# Substitutions in a minibinder against a FabA-like domain-containing protein

The target is a FabA-like domain-containing protein from Methylomagnum ishizawai.

Target sequence: MEFTIPQQHPALAGHFPGRPIVPGVVVLDEVLALLARIEPARRVSGIVSAKFTGILAPGEACRVEFEPRADGGVRFICVAAGRPIASGLLALLPP

Starting binder sequence: GIFMYNIELEKDEEGNDVIAIHTRLGLPGKPPIYKTYIIPLKSKKGKKEFEKIIKELKEIAKKLKNKLPEEPPVDLSEEEVLKLLQ

Structure prediction before any mutation:
Amino acid sequence: MEFTIPQQHPALAGHFPGRPIVPGVVVLDEVLALLARIEPARRVSGIVSAKFTGILAPGEACRVEFEPRADGGVRFICVAAGRPIASGLLALLPP
Amino acid sequence: GIFMYNIELEKDEEGNDVIAIHTRLGLPGKPPIYKTYIIPLKSKKGKKEFEKIIKELKEIAKKLKNKLPEEPPVDLSEEEVLKLLQ
Repeated sequence: MEFTIPQQHPALAGHFPGRPIVPGVVVLDEVLALLARIEPARRVSGIVSAKFTGILAPGEACRVEFEPRADGGVRFICVAAGRPIASGLLALLPP
Repeated sequence: GIFMYNIELEKDEEGNDVIAIHTRLGLPGKPPIYKTYIIPLKSKKGKKEFEKIIKELKEIAKKLKNKLPEEPPVDLSEEEVLKLLQ
């Protein structure tokens, strides 16, 4: 699954013209939205961990892979153009 | 909803280093609210401003019903930021 962030995204406003980057919390927000599309019957109860290791530019495609866990949680990995962007662990409510 | 923040080292329009604190508050049935705080590394009061902002963010996280991770995303830790500011 993939997402892109448009240059006019509300989180990008005013910092900094000519050098916009996608904040890590925006990447997480898109990860949560993608997960909700593939697991619509389940709700995320929390973010257990998240690590932001790379910079995503607006308009750049970011690929997200999800790995289910035995405890019912989900791992995620975000990559753009071969570069690691983010990874982490989400807690989900039981169905 | 979900409240989270992350802390990044960024450059402003002139190429100067700044600490950016990006926040996101998720509200049921509404678009998320985003807010970014900017603290220049050269600021003489940057450490106090950073500590004030982090205290406020932790108070917001404490008010939420669901348990949020106490570890913000790890591109910069609070400890690393305090070493960078005055």

All structures and outcomes here are computational predictions, untested by experiment.

## V74L

The first variant makes the substitution V74L, and computed binding is essentially unchanged. In its binder loop, V74 only grazes target A50, K51 and F52, and leucine likewise grazes A50 and F52. The extra carbon appears to find no useful surface, and the starting design remains the reference for comparison.

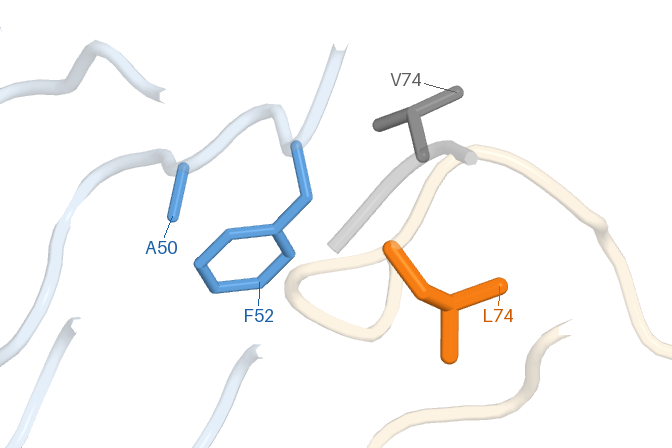
V74L near target A50 and F52, with the old side chain in gray, the new one in orange and target residues in blue. Only one of the repeated predictions is pictured each time, with dashes for its possible hydrogen bonds; the text counts only contacts that most of the models share.

## N6S

With N6S, computed binding goes up. N6, on the binder's first strand, hydrogen-bonds to the backbone of target G24 and V25 and lies against both residues and F52. Serine keeps only the F52 contact, but binder E10 leaves target I21 to rest on H15 and F16, hydrogen-bonding to H15. The smaller side chain may let the strand settle more favorably. This variant becomes the reference.

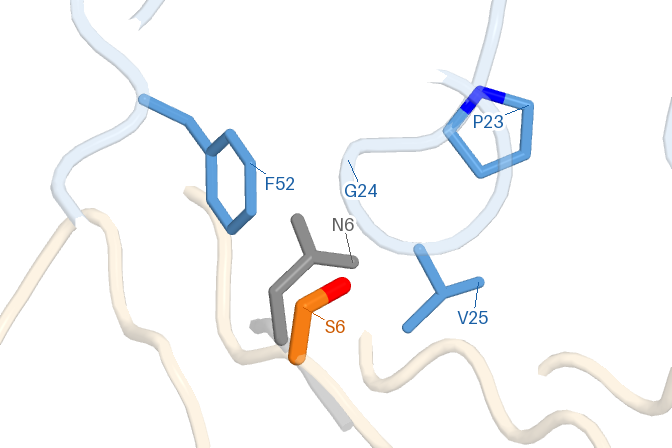
N6S with target P23, G24, V25 and F52.

## D75E

Computed binding goes down with D75E. The binder's aspartate rests against target F52, whereas glutamate only brushes F52 and I55. Binder S6 also moves from target F52 to G24, and binder E10 loses target H15. Since the charge is the same, the added length is the likely difficulty.

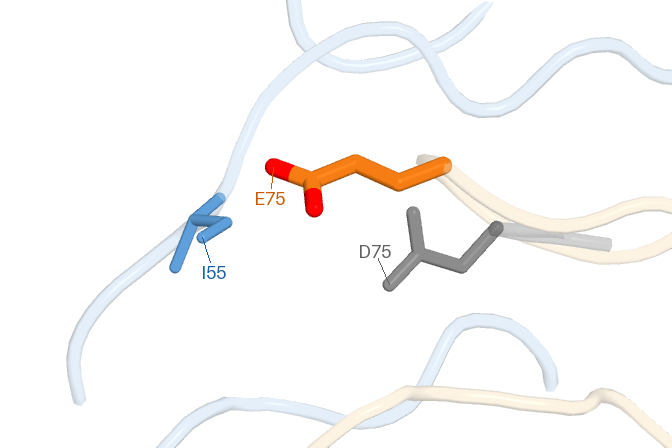
D75E near target I55, with the old binder overlaid on the new pose.

## P73E

The substitution P73E lowers computed binding. Binder P73 sits against A50 and F52 on a target strand, while glutamate touches K51 instead, without forming a salt bridge. A rigid, nonpolar ring probably suits this surface better than a flexible, charged chain, so the reference keeps its proline.

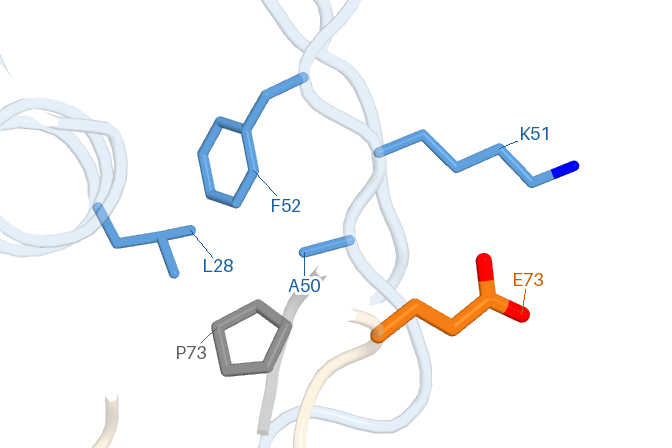
P73E with target L28, A50, K51 and F52.

## H22L/I38S

In the H22L/I38S variant, computed binding falls sharply. H22, on the binder's second strand, hydrogen-bonds to target H15 and touches P23, while I38, on the third, meets target F16. Leucine cannot make that hydrogen bond, and serine offers an aromatic ring little nonpolar surface. Either loss could matter, but the variant cannot be placed reliably on the target, so its contacts are unknown.

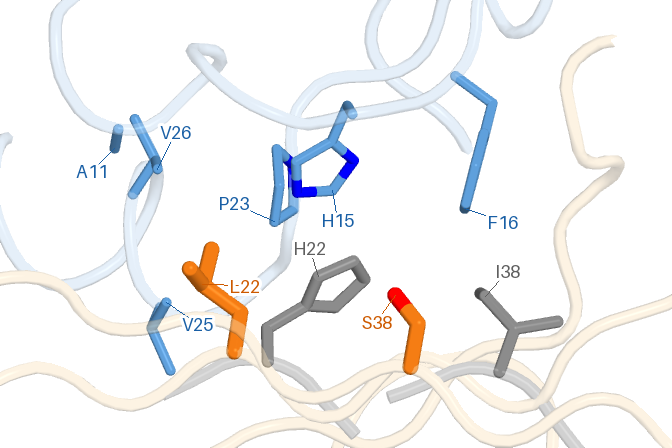
H22L/I38S with target residues including H15, F16 and P23.

## M4I/P69V

Combining M4I/P69V sends computed binding far down. In the reference, binder M4 reaches target L28, and binder P69 lies on target G46 and I47. Both replacements are nonpolar, which suggests a problem of shape: isoleucine branches near the backbone, and valine lacks proline's constraining ring. The modelled pose is too uncertain to confirm this, and neither substitution is tested alone.

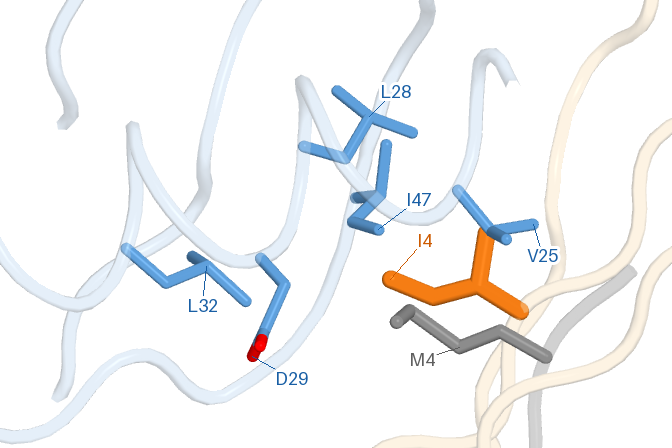
M4I with target residues including V25, L28 and I47.

## E8H/L68H

Computed binding drops with E8H/L68H. Binder H8 preserves the glutamate's hydrogen bond to the target G24 backbone and adds contact with F52. In the binder loop, however, L68 covers target G46 and I47, whereas H68 only skims S45, and the backbone hydrogen bond between binder V74 and target A50 disappears. A loosened loop is a plausible cause, although the two substitutions cannot be separated.

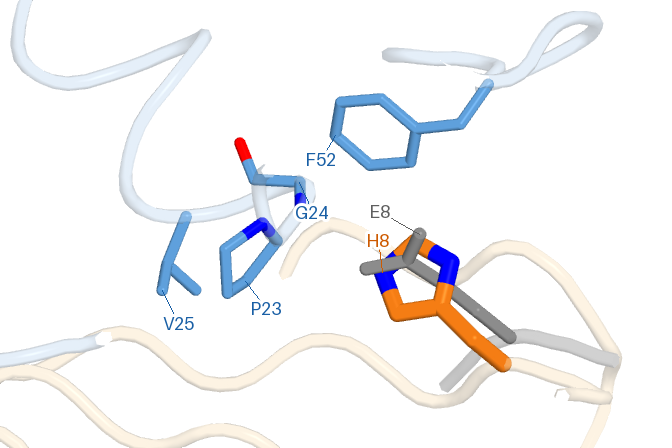
E8H with target P23, G24, V25 and F52.

## E8D

With E8D, computed binding goes down. Aspartate retains the charge of binder E8 but is one methylene shorter, so it may fall short of the target G24 backbone. This remains an inference, because the variant has no dependable pose.

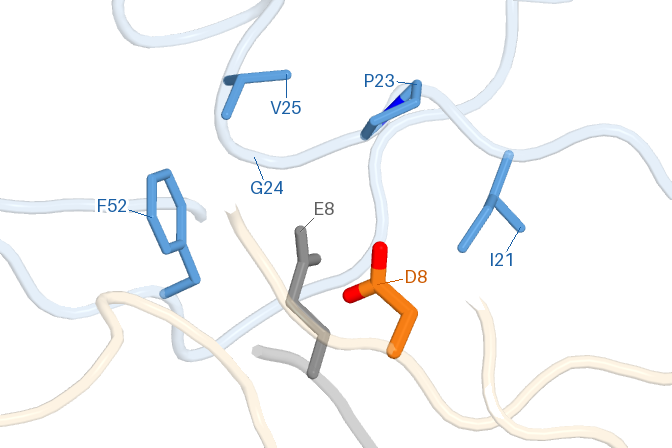
E8D with target I21, P23, G24, V25 and F52.

## E13D/L68Y

The pair E13D/L68Y leaves computed binding about level. Binder D13 settles against target P17, which E13 only brushes. Binder Y68, by contrast, gives up the leucine's hold on target G46 and I47, and binder P69 and P73 lose target I47 and A50, respectively. These contacts do not readily explain the unchanged result. Neither substitution is kept.

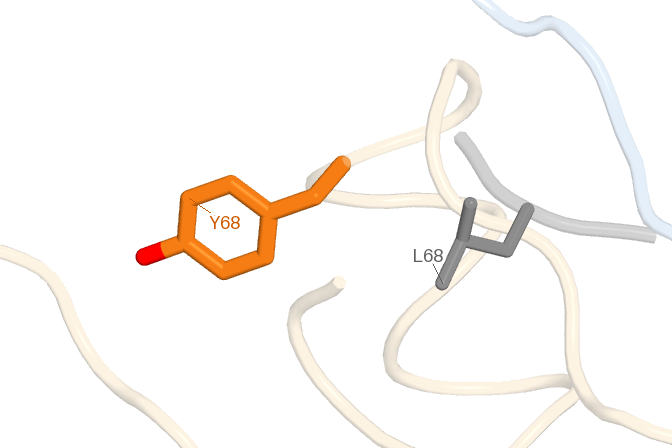
L68Y with the old binder overlaid on the new pose and no target residue close enough to draw.

## Y34K/D75W

For Y34K/D75W, computed binding declines. Y34, on the binder's third strand, spreads its ring across target H9, P10, A11 and V26 and hydrogen-bonds to D29. Lysine exchanges all of this for a salt bridge to D29. Binder W75 extends the aspartate's contact with target F52 to G54 and I55, and the binder shifts position. The new contacts may fail to repay the loss of the tyrosine, or the bulky tryptophan may itself displace the binder.

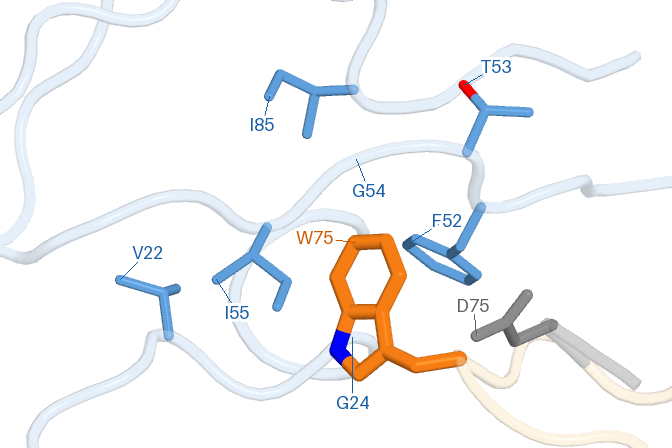
D75W with target residues including F52, G54 and I55.

## Y5F

Y5F makes no appreciable difference to computed binding. Both rings have only glancing contact with target V25, so the hydroxyl of binder Y5 appears dispensable. Some contacts lapse elsewhere, including that of binder S6 with target F52, without evident cost. The reference retains tyrosine.

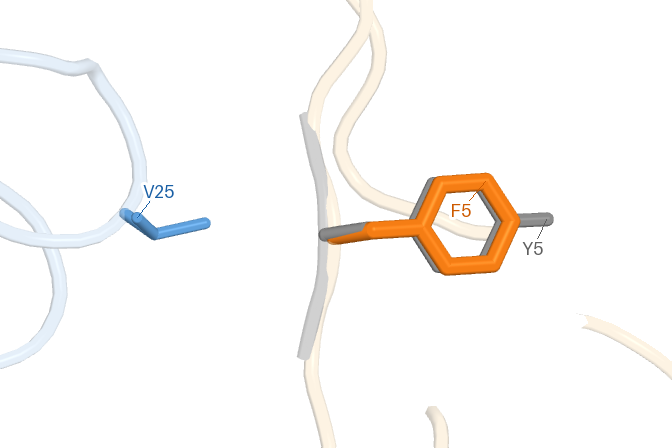
Y5F beside target V25.

## E8Y

Computed binding goes down in the E8Y variant. The tyrosine still hydrogen-bonds to the target G24 backbone and also lies against I21, P23, G24 and I55. Meanwhile binder S6 loses target F52, and binder E10 moves off target H15 and F16 onto I21. The large ring seems to gain its contacts at the expense of its neighbors along the strand.

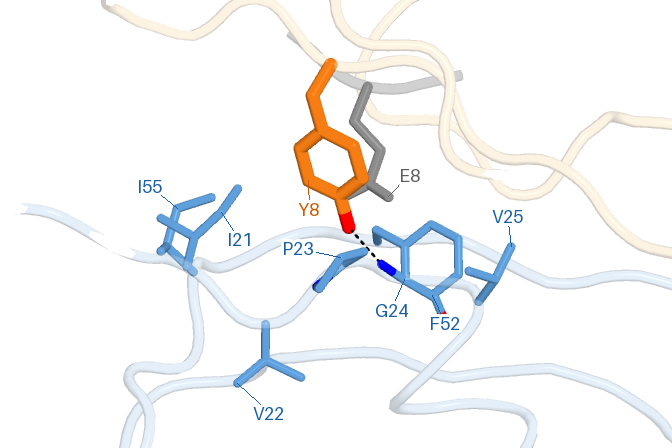
E8Y with target residues including I21, P23, G24 and I55.

## E13R/V74T

Introducing E13R/V74T reduces computed binding. Binder residue 13 stays at the fringe of target F16 and P17 despite its reversed charge. Binder T74 lacks the backbone hydrogen bond that V74 makes with target A50, and the backbone of binder K11 loses its bond to target R19. Side chains can influence backbone placement, so either substitution may contribute.

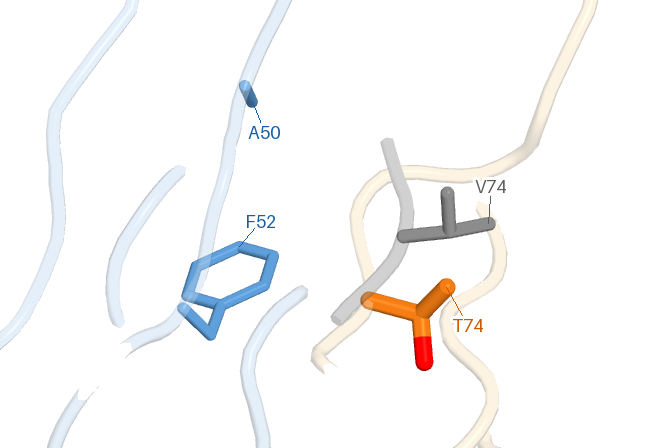
V74T near target A50 and F52.

## S6M/H22W

With S6M/H22W, computed binding drops steeply. Binder S6 sits against target F52, and binder H22 fits against target H15 and P23, hydrogen-bonding to H15. Both replacements are considerably larger and may crowd the strands away from the target, although no trustworthy pose is available to show it.

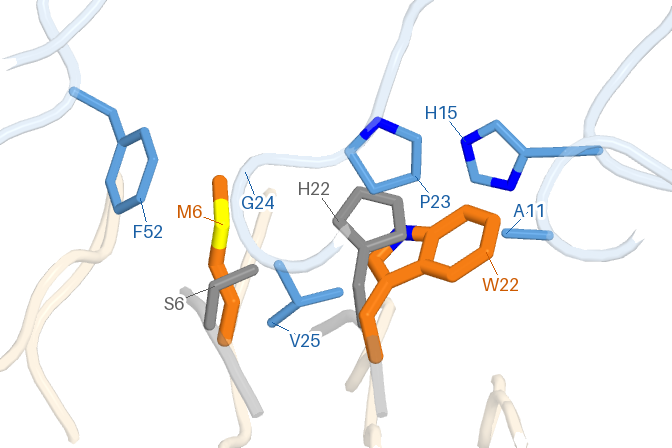
S6M/H22W with target residues including H15, P23 and F52.

## E71G

Computed binding rises with E71G. Binder E71 has no lasting contact with the target, and glycine only grazes target I47, while binder P73 loses target F52. The contacts do not explain the gain; glycine may allow the loop a more comfortable conformation. E71G joins N6S in the reference.

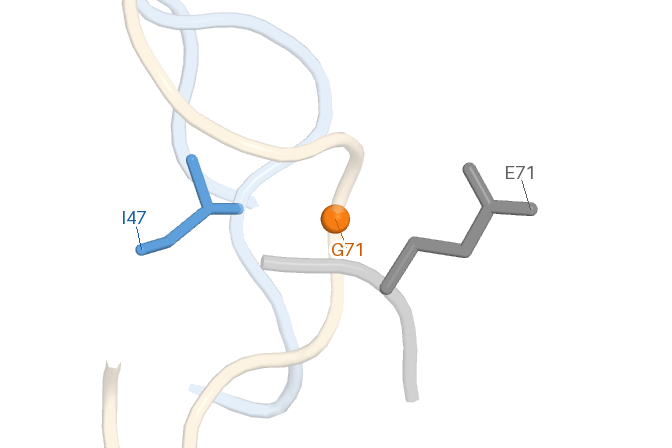
E71G near target I47, with the old binder overlaid on the new pose.

## V74L/D75N

The V74L/D75N variant raises computed binding. In the reference, both binder residues merely skim target A50 and F52. L74 now reaches the nonpolar side chains of target L28 and I47. N75 uses its backbone to hydrogen-bond with target A50 and K51, and it both rests against F52 and bonds to that residue's backbone. Unlike aspartate, asparagine has a side chain that can donate hydrogen bonds, which may suit this target strand.

V74L alone is neutral in the starting design, but N6S and E71G are now present, so the gain cannot be assigned to D75N alone. Both substitutions enter the reference.

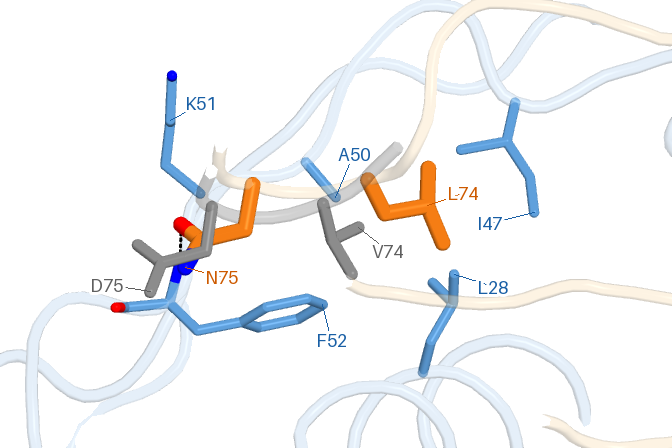
V74L/D75N with target L28, I47, A50, K51 and F52.

## E10Y/N75D

Computed binding goes far down with E10Y/N75D. Binder Y10 touches target F16 and I21 but lacks the glutamate's hydrogen bond to H15. Binder D75 stays against target F52 without the asparagine's hydrogen bonds. The bond from binder H22 to target H15 also disappears, although binder T36 forms one instead. Disturbing polar contacts in both regions probably accounts for the large loss.

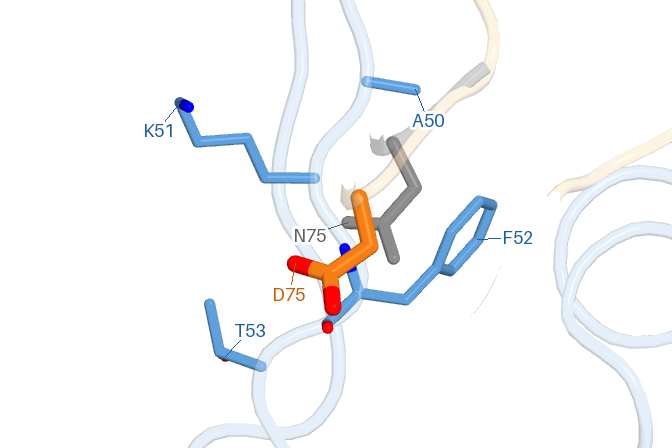
N75D with target A50, K51, F52 and T53.

## Y5N

Y5N causes a large fall in computed binding. Like tyrosine, asparagine hardly meets target V25, so direct contact offers no explanation. Elsewhere, binder E8 loses target F52, binder L74 loses target I47, and binder H22 no longer hydrogen-bonds to target H15. Since phenylalanine is tolerated in an earlier reference, the ring may support the binder's own fold.

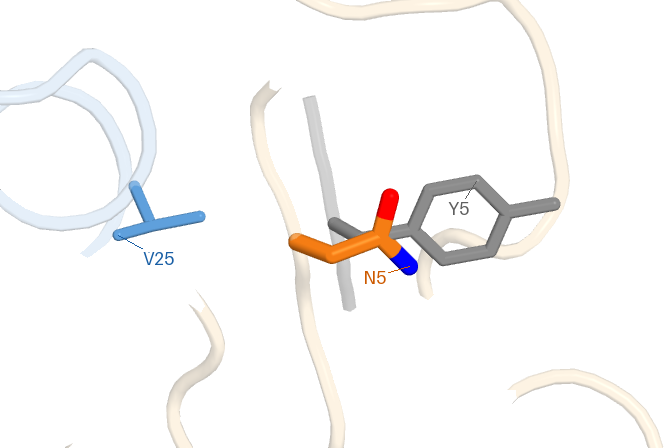
Y5N beside target V25.

## I7L/E14K

With I7L/E14K, computed binding goes up. Neither binder position, 7 on the first strand or 14 in the following loop, holds a persistent target contact before or after. Binder E13 comes to rest on target P17, perhaps through altered internal packing or loop charge, but the contacts leave the cause open. Both substitutions are kept.

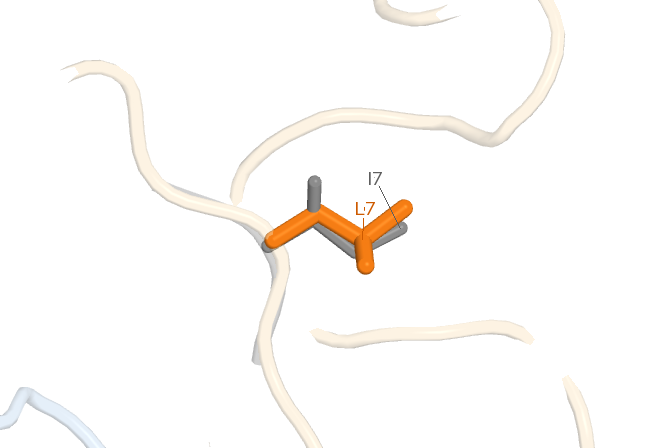
I7L, with no target residue close enough to draw.

## N6S/I7L/E14K/E71G/V74L/D75N

The best design overall carries N6S/I7L/E14K/E71G/V74L/D75N. Its computed binding is far above that of the start, and its interface is predicted with confidence.

Final binder sequence: GIFMYSLELEKDEKGNDVIAIHTRLGLPGKPPIYKTYIIPLKSKKGKKEFEKIIKELKEIAKKLKNKLPEGPPLNLSEEEVLKLLQ

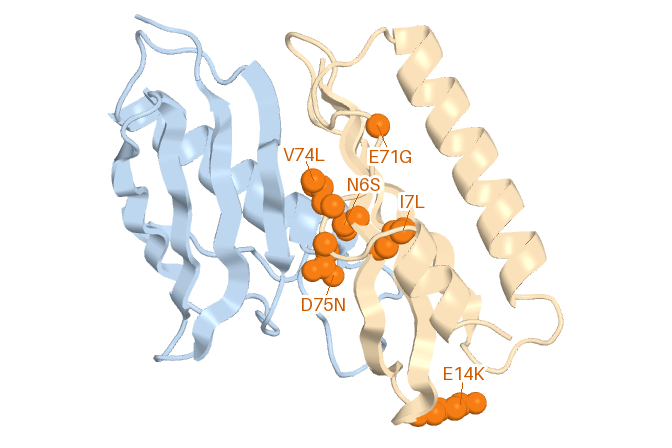
The final complex, with the target in pale blue, the binder in pale orange and side chains that differ from the start as orange spheres.

## What this target wants from a binder

Around target H15, F16 and R19, the predictions favor hydrogen bonds flanked by nonpolar contact. Binder E10 and H22 bond to H15, the backbone of binder K11 and D12 holds R19, and binder I38 lies against F16. Paired substitutions that replace E10, H22 or I38 all lower computed binding sharply.

Along the target helix from G24 to D29, the predictions favor closely matched side-chain sizes. Binder position 8 does best with glutamate, which reaches the G24 backbone; aspartate and tyrosine both fare worse. A small serine is preferred to asparagine at binder position 6. Binder M4 supplies a flexible nonpolar chain for target L28 and I47, binder Y34 combines a broad ring with a hydrogen bond to target D29, and binder R24, never varied, forms a salt bridge with D29.

Along target S45 to F52, the favored binder loop has leucines at 68 and 74, glycine at 71, proline at 73 and a hydrogen-bonding asparagine at 75. The placement of binder L74 varies, and in the final design it lies against target F52.

The predictions argue against glutamate at binder positions 73 and 75, against enlarging 6 and 22 together, and against trading the ring at 5 for a small polar group. Extra contacts at one position are a poor guide when the rest of the interface gives way to accommodate them.